Interviewer: What surface of the target does this antibody Fv cover?

Designer: A mostly helical face, with adjoining loops, on a DUF2764 domain-containing protein from the PVC group. It mixes aromatic and aliphatic side chains with charged ones. Every structure and binding outcome here is a computed prediction, and nothing is measured.

Interviewer: The target sequence is: MYYALIASLPHLTLEKEPQISADSFREACRSTVSADEYDVLNALLQGSVKHPSTHSFAQRWFGAETQLRNAVATQRAQARGVDVKTFIRPHTGFLGWIETHVQEAFVADNPAEQERILDGARWQLAEDFIREDTFGFAKLAAYAVQLRLATRWNRMDDNTGRENLEKTITLNTESEAAAVN

The starting heavy and light chains are: VH: EVQLVQSGAEVKKPGASVKVSCKASGYFFILDIIHWVRQAPGQGLEWIGGILVYYKVAKYRQKFQGRVTMTADTSTSTVYMELSSLRSEDTAVYYCARLVKPSSDESTFFTLGVWGQGTLVTVSS VL: DVQVTQSPSSLSASVGDRVTITCRSSQSILYGGIINLLSWYLHKPGKAPQLLIYEASNRASGVPDRFSGSGSGTDFTLTISSLQPEDFATYYCMQLFEFPYTFGQGTKVEIK

Folding the sequences together gives this model.
């Protein structure tokens, strides 16, 4: 249980600049959580797609993130008339909710708007995956995800942030396509 | 349990606009999606469009493109559908509906499971 | 666009009868090869539509077990195994496979 650590963390909202940096969060966690837990938190802060873990939050989160990326790849492949099979990565679990909200995100034509909608989905998934572990590792892990997302949202409000986001989305899709070879 | 309550019936002349409201009994969550469906007299149900409430991003059926606007006011938990350049063919009952997960099974896709009571819009010369 | 077509457009039946309504889509709506994105609704005048069946075959919460859905790909069926007085209504299928979402034209069920 991490009561004192969790109580010390500033409240996060997706729309507002976080009152804590990723480095400050790492420092707050480093002396308190296990080495394995710290590695998971760091992977979540970095937006990693995969990280080995026995913790249920981490298993659900990385499964859901892979499903979300697969669904995005499927939407983009359909638009281009390309077979998406080689871009799909295996994952644990399946949430129909992810498929629905990825489809709805592609209602928007603007890549930055699509990414905002997808980050909203990620925010909610992290919140849902806390389950009842509100004073334990799941809360810290959700906080790491949400901190990353909130930081990214504030960067999306300028032209440089928007351009970087659009470039990142395009590179991820093209990198996965290139990995076929 | 979230309920959707719509504004009252409207009578309009051809060429006017109408704005129908749809208020949720609770707050909208970040991912709430509201769709609009209408039924003209003697006709079936017709999807008009939908809005991602928090993001205020909307998609419209092609035939309504240019005449319909969907907006949201999250501070009042209300979405709006405005239809302009009204014609007699636009006489219908207009429904808002919430995209929800219809079961506890997490693998289940969302569908239109929660509906407002409907708003009759009459367009008469 | 995906079009869905219902048959029949209307029918009359007695309490206790078995009623079958069909819905055909213009293309497969089997998402990912595993999930049929088709819903069935009941609609009565002056009331909101009510979800009966989702994903072609699953009853929504609170829906009586006399309602069942079946089919896959392009051909779908709603069955009412023993018609009750409260079942007179218009029934619609709806596809959620792609935008625009589309409804069948409806089937009016009248009780004799």
């Amino acid at each position: 249980m991490y009561y004192a650590l969790i109580a010390s963390l500033p409240h996060l909202t997706l729309e507002k600049e976080p009152q804590i940096s990723a480095d400050s969060f790492r420092e707050a966690c480093r002396s308190t959580v296990s080495a394995d837990e710290y590695d998971v938190l760091n992977a979540l802060l970095q937006g990693s797609v995969k990280h080995p873990s026995t913790h249920s939050f981490a298993q659900r989160w990385f499964g859901a993130e892979t499903q979300l990326r697969n669904a995005v790849a499927t939407q983009r492949a359909q638009a281009r008339g390309v077979d998406v099979k080689t871009f799909i990565r295996p994952h644990t679990g399946f949430l129909g909710w992810i498929e629905t909200h990825v489809q709805e995100a592609f209602v928007a034509d603007n890549p930055a708007e699509q990414e905002r909608i997808l980050d909203g989905a990620r925010w909610q998934l992290a919140e849902d995956f806390i389950r009842e572990d509100t004073f334990g590792f799941a809360k810290l892990a959700a906080y790491a995800v949400q901190l990353r997302l909130a930081t990214r949202w504030n960067r999306m409000d300028d032209n440089t942030g928007r351009e970087n986001l659009e470039k990142t989305i395009t590179l991820n899709t093209e990198s996965e396509a290139a990995a076929v070879n | 349990e979230v309920q959707l309550v719509q504004s009252g019936a409207e009578v309009k002349k051809p060429g006017a606009s109408v704005k129908v409201s749809c208020k949720a009994s609770g707050y909208f969550f970040i991912l709430d999606i509201i769709h609009w469906v209408r039924q003209a007299p003697g006709q079936g149900l017709e999807w008009i469009g939908g809005i991602l409430v928090y993001y205020k991003v909307a998609k419209y059926r092609q035939k309504f493109q240019g005449r319909v606007t969907m907006t949201a006011d999250t501070s009042t938990s209300t979405v709006y559908m405005e239809l302009s350049s009204l014609r007699s063919e636009d006489t219908a009952v207009y429904y808002c509906a919430r995209l929800v997960k219809p079961s506890s099974d997490e693998s289940t896709f969302f569908t239109l499971g929660v509906w407002g009571q409907g708003t009759l819009v009459t367009v008469s010369s | 666009d995906v079009q869905v077509t219902q048959s029949p457009s209307s029918l009359s039946a007695s309490v206790g009868d078995r009623v079958t309504i069909t819905c055909r889509s213009s293309q497969s709506i089997l998402y990912g090869g595993i999930i049929n994105l088709l819903s069935w609704y009941l609609h009565k005048p002056g009331k909101a539509p009510q979800l009966l069946i989702y994903e072609a075959s699953n009853r929504a919460s609170g829906v009586p077990d006399r309602f069942s859905g079946s089919g896959s790909g392009t051909d779908f069926t709603l069955t009412i195994s023993s018609l009750q007085p409260e079942d007179f209504a218009t029934y619609y299928c709806m596809q959620l496979f792609e935008f625009p979402y589309t409804f069948g034209q409806g089937t009016k069920v009248e009780i004799k």

Numbering runs sequentially along each chain, and residues without a heavy or light label are the target's. The template is the best design so far. How does the first trial, heavy Y55R/S107N, fare?

Designer: Heavy Y55, in CDR-H2, lies against R116, I117 and W153 and hydrogen-bonds to the R116 backbone. Heavy S107, in CDR-H3, only grazes F94, L95 and G96. The pair scores far below the template and is dropped. No reliable pose emerges, so there are no new contacts to read. Arginine may be unwelcome beside the positive R116, but the effects of the two swaps cannot be separated.

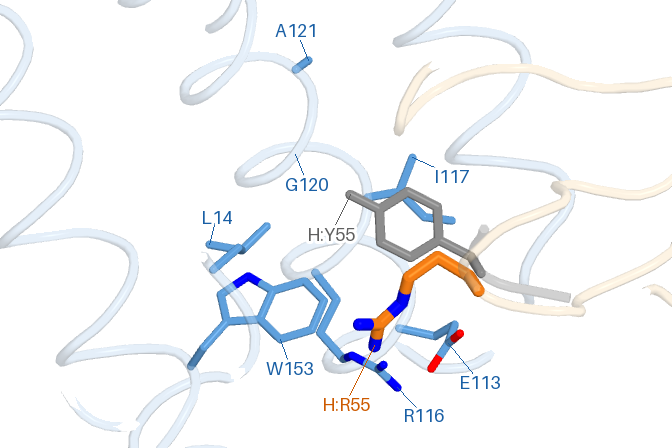
Heavy Y55R is laid onto the earlier pose near R116, I117 and W153, with the old side chain gray, the new one orange and target residues blue. Each close-up shows one of several predicted models, with close polar atoms joined by dashes; a bond that most other predictions lack is treated as absent in the text.

Interviewer: What about light G32L?

Designer: This CDR-L1 glycine has no lasting contact with the target. With leucine, the design scores far above the template and replaces it. Light L32 rests against F94 and E99, and light F99 picks up Q103. The likely benefit is a nonpolar side chain covering the F94 ring, which glycine cannot do.

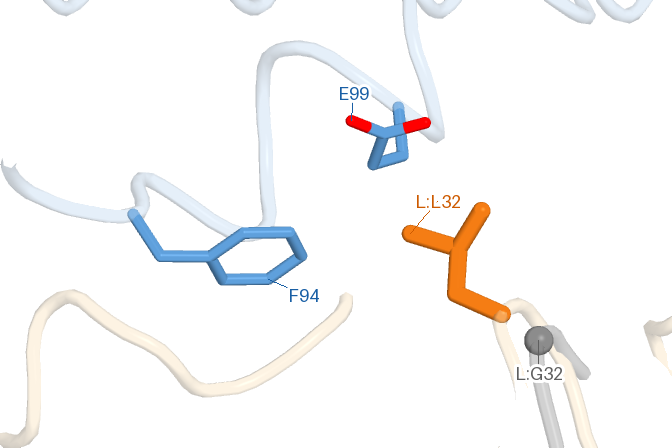
Light G32L is shown with target F94 and E99.

Interviewer: And heavy A58F?

Designer: The alanine, in CDR-H2, just brushes V107. This swap scores below the template, so alanine stays. Phenylalanine engages V107 no better, while heavy L31 loses Q124, heavy L52 loses E104, and light Y101 loses its hydrogen bond to E104. The extra bulk probably disturbs the surrounding interface without adding to it.

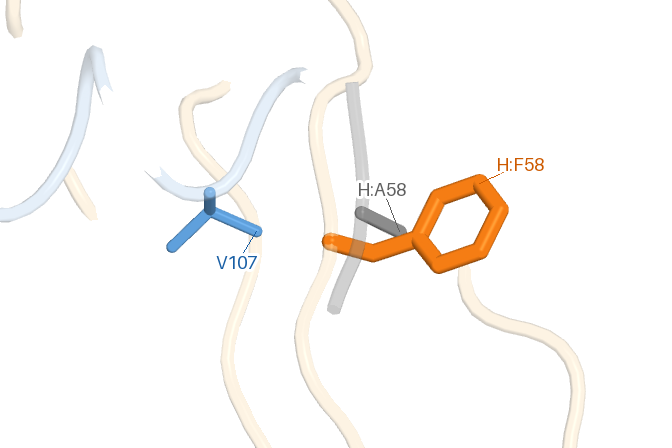
Heavy A58F is shown with target V107.

Interviewer: What does heavy T108S do?

Designer: The threonine, in CDR-H3, skims G96 and W97. Serine scores level with the template and is not adopted. It is just as marginal a contact, though heavy I33 now reaches H101. The threonine's methyl group seems to matter little.

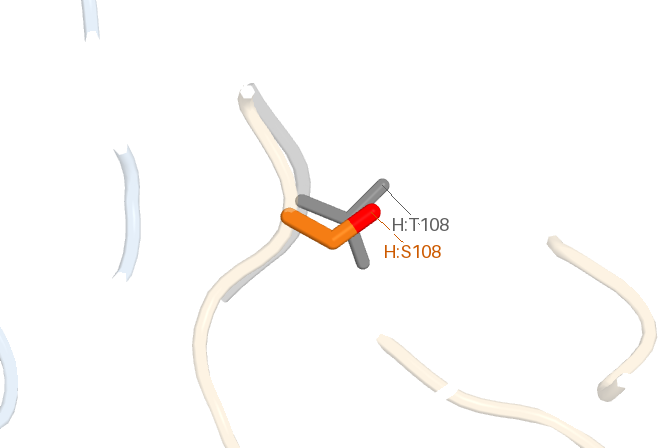
Heavy T108S is shown with no target residue near enough to draw.

Interviewer: How about heavy I33S/light I35F?

Designer: Heavy I33, in CDR-H1, presses on E104, while light I35, in CDR-L1, has no stable partner on the target. Together the swaps score above the template, and both carry forward. Heavy S33 hydrogen-bonds to E104, and light F35 meets F94. Elsewhere the light L96 backbone gains a hydrogen bond to Q103, while heavy F109 loses G96 and light F99 loses E104. A hydroxyl plausibly suits a carboxylate better than a hydrocarbon does, and one aromatic ring suits another, but neither swap can take the credit alone.

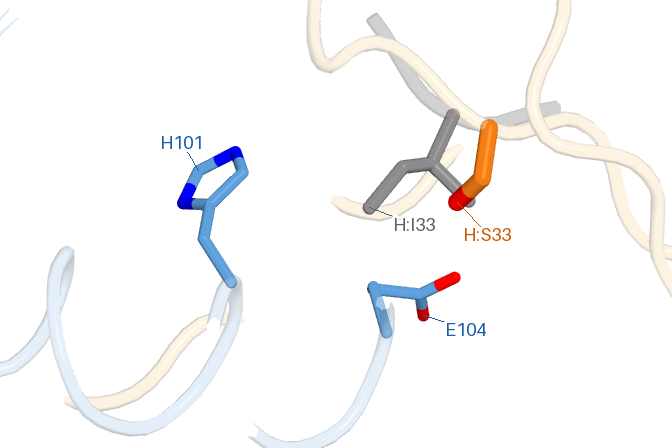
Heavy I33S is shown with target H101 and E104.

Interviewer: What happens with heavy L99N?

Designer: That CDR-H3 leucine sits against E104. The variant scores far below the template and is set aside. Asparagine finds no consistent contact, the pose moves, and heavy V57 comes away from V107. The leucine may support the shape of the binding loops in a way that a polar amide cannot.

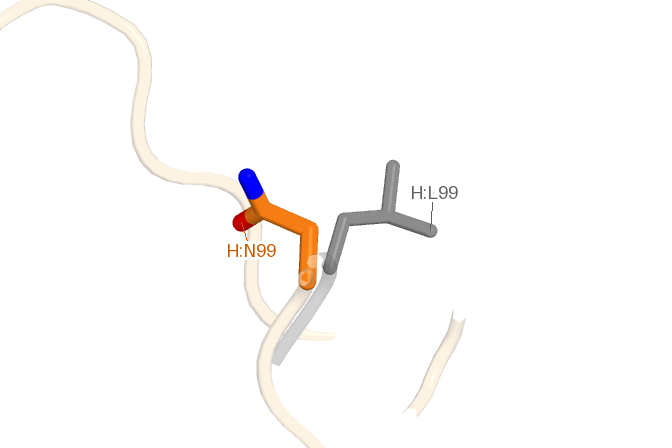
Heavy L99N is shown with the old binder laid onto the new pose and no target residue in drawing range.

Interviewer: And heavy F110P?

Designer: This CDR-H3 phenylalanine touches W97, T100 and H101, and its backbone hydrogen-bonds to T100. Proline scores above the template and is kept. It still touches W97 and T100, but gives up H101 and the hydrogen bond. Heavy F109 regains G96 and light F99 regains E104, whereas heavy L99 leaves E104, and light L96 and light Y101 lose their hydrogen bonds to Q103. The contacts do not explain the gain. Proline may stiffen the loop in a suitable shape.

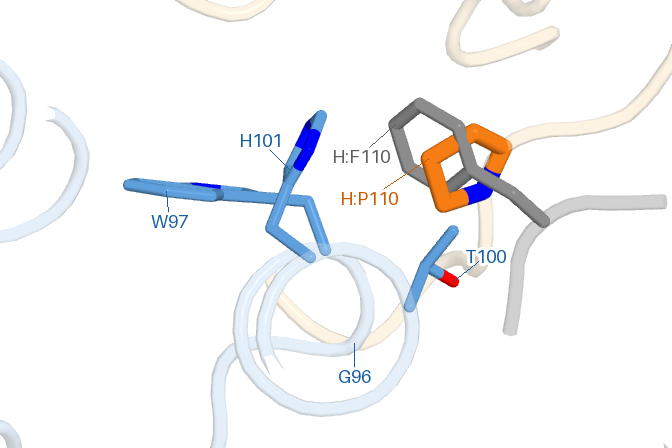
Heavy F110P is shown with target G96, W97, T100 and H101.

Interviewer: Where does heavy Y54F/light F99M land?

Designer: Heavy Y54, in CDR-H2, hydrogen-bonds to E15, and light F99, in CDR-L3, lies across Q103, E104 and V107. The pair scores about the same as the template, which stays. Heavy F54 trades the E15 bond for contact with W153, and light M99 keeps the ring's partners. Both changes look tolerable, though opposing effects could cancel.

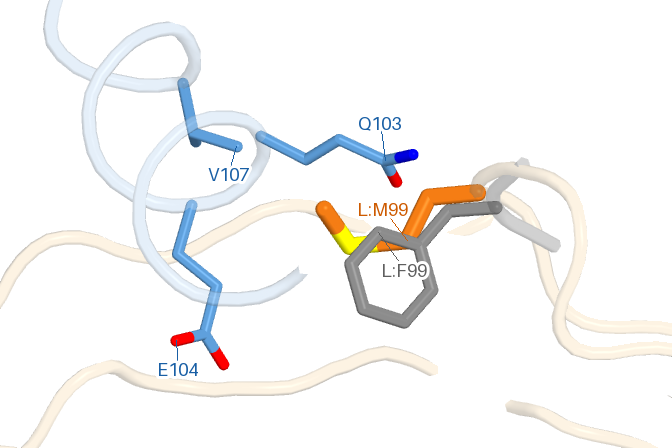
Light F99M is shown with target Q103, E104 and V107.

Interviewer: What of heavy E106W/P110A?

Designer: Heavy E106, in CDR-H3, forms salt bridges with R60 and R131, touches L95, and shares a backbone hydrogen bond with G96. Heavy P110 rests on W97 and T100. This combination scores far below the template, so neither swap is kept. Tryptophan retains the G96 bond, contacts W97, L125 and D128, and hydrogen-bonds to D128. Alanine touches T100 and bonds to it through the backbone. Heavy S107 and heavy T108 add backbone bonds to G96 and W97 respectively, while heavy L31 loses Q124. The new contacts apparently cannot make up for losing the salt bridges, the proline's stiffness, or both.

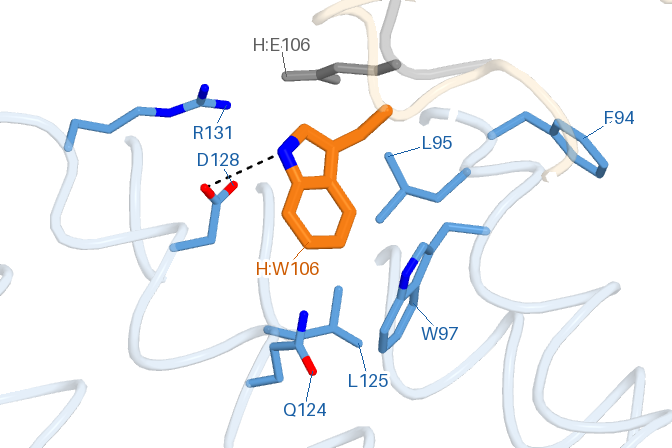
Heavy E106W is shown with target residues including L95, W97, L125, D128 and R131.

Interviewer: How does heavy Y55F compare?

Designer: The tyrosine still lies against R116, I117 and W153, with its hydrogen bond to the R116 backbone. Phenylalanine scores on a par with the template, and tyrosine remains. The ring keeps those neighbours without the bond, and heavy L31 loses Q124. That suggests the ring matters more here than the hydroxyl.

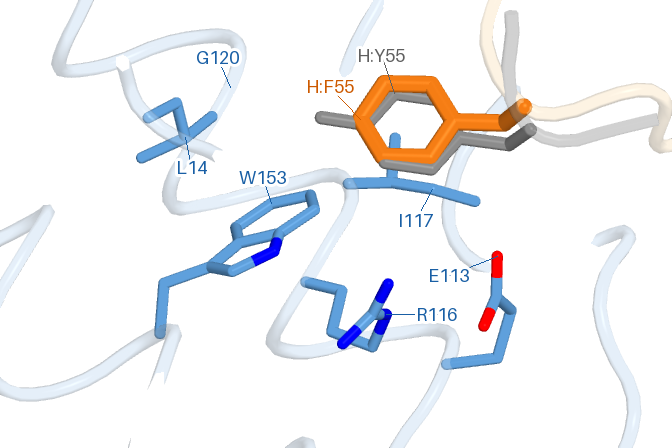
Heavy Y55F is shown with target residues including R116, I117 and W153.

Interviewer: And light F99Y?

Designer: The phenylalanine spans Q103, E104 and V107. Adding a hydroxyl leaves the design scoring level with the template, so it is not carried forward. Tyrosine holds on to V107 alone, which hints that the other contacts contribute little.

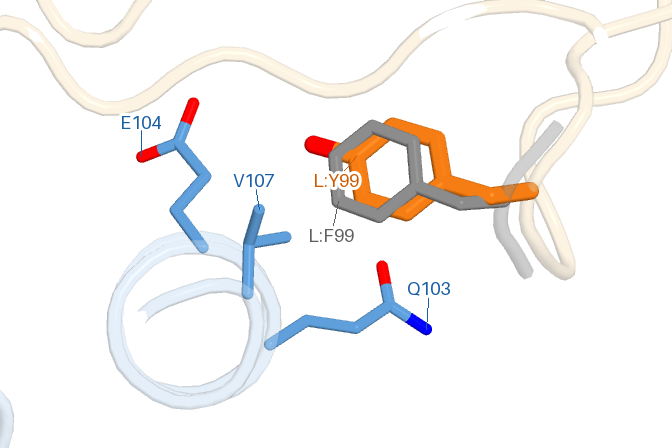
Light F99Y is shown with target Q103, E104 and V107.

Interviewer: What does light F97L change?

Designer: This CDR-L3 residue hydrogen-bonds to Q103 through its backbone. Variant and template score about alike, and the template stands. Leucine preserves the bond, although heavy V57 loses E113 and light F99 loses E104. A main-chain contact presumably has little need of the ring.

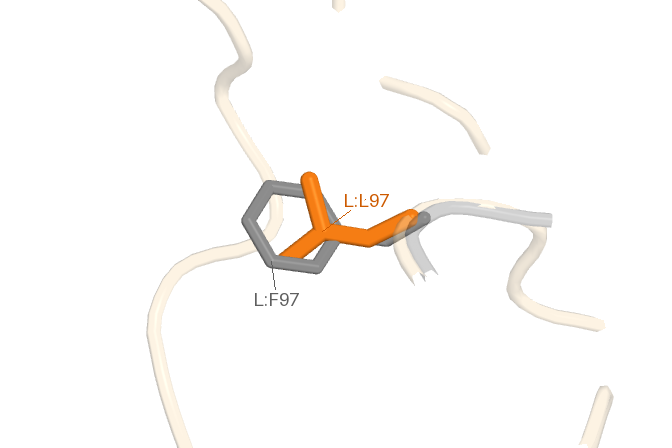
Light F97L is shown with no target residue close enough to include.

Interviewer: How about heavy S107D?

Designer: The serine only brushes F94 and G96. Aspartate scores even with the template and is not taken up. It brushes the same residues, and light F99 loses Q103. The added charge seems to find no partner there.

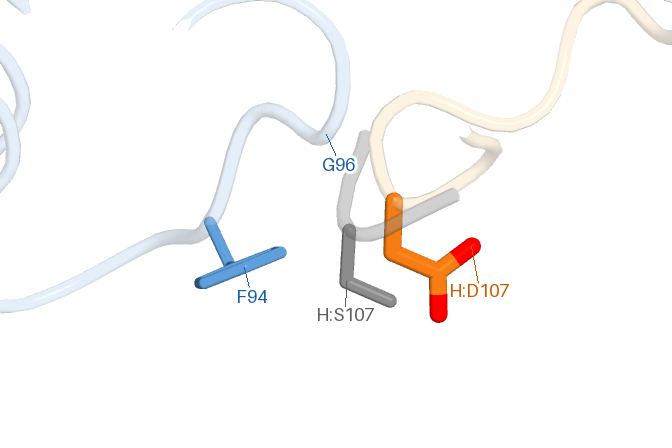
Heavy S107D is shown with target F94 and G96.

Interviewer: And light L96S?

Designer: The leucine, in CDR-L3, makes only glancing contact with Q103. Serine scores neither clearly above nor below the template, so leucine stays. The serine has no persistent target contact, while heavy Y55 loses W153 and heavy V57 loses E113. The leucine side chain appears to add little to predicted binding.

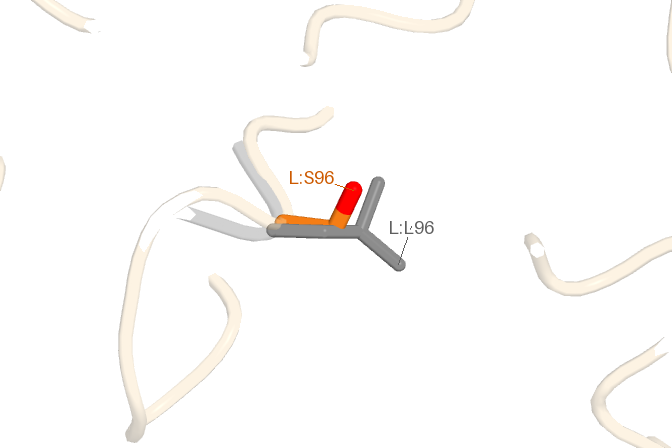
Light L96S is shown with no target residue near enough to appear.

Interviewer: Which design is best overall?

Designer: The one carrying heavy I33S/F110P and light G32L/I35F. It scores far above the start, and its interface is predicted with confidence.

Its sequences are: VH: EVQLVQSGAEVKKPGASVKVSCKASGYFFILDSIHWVRQAPGQGLEWIGGILVYYKVAKYRQKFQGRVTMTADTSTSTVYMELSSLRSEDTAVYYCARLVKPSSDESTFPTLGVWGQGTLVTVSS VL: DVQVTQSPSSLSASVGDRVTITCRSSQSILYLGIFNLLSWYLHKPGKAPQLLIYEASNRASGVPDRFSGSGSGTDFTLTISSLQPEDFATYYCMQLFEFPYTFGQGTKVEIK

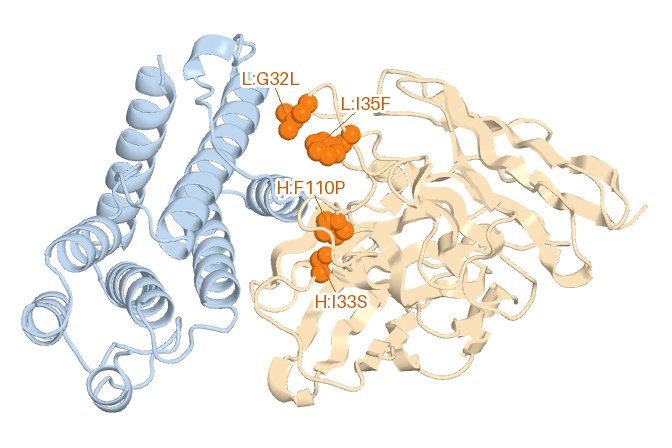
The whole final complex is shown with the target pale blue, the binder pale orange and side chains that differ from the start as orange spheres.

Interviewer: So what does this target want from a binder?

Designer: The predictions favor nonpolar cover for F94, most clearly from leucine at light 32. Phenylalanine at light 35 is favored together with serine at heavy 33, which offers E104 a hydroxyl. Proline is preferred to phenylalanine at heavy 110, against W97 and T100. The modelled interface also rests on an acid at heavy 106 for R60 and R131, an aromatic ring at heavy 55 for R116, I117 and W153, and heavy L31, never varied here, against W97 and H101.

Light 96, 97 and 99 and heavy 107 and 108 each accept a swap without gain. The predictions argue against a bulky ring at heavy 58 and asparagine at heavy 99, even though neither position has a firm target contact in the final design. They also disfavor arginine at heavy 55 and trading away the heavy 106 salt bridges, although both warnings come from paired swaps.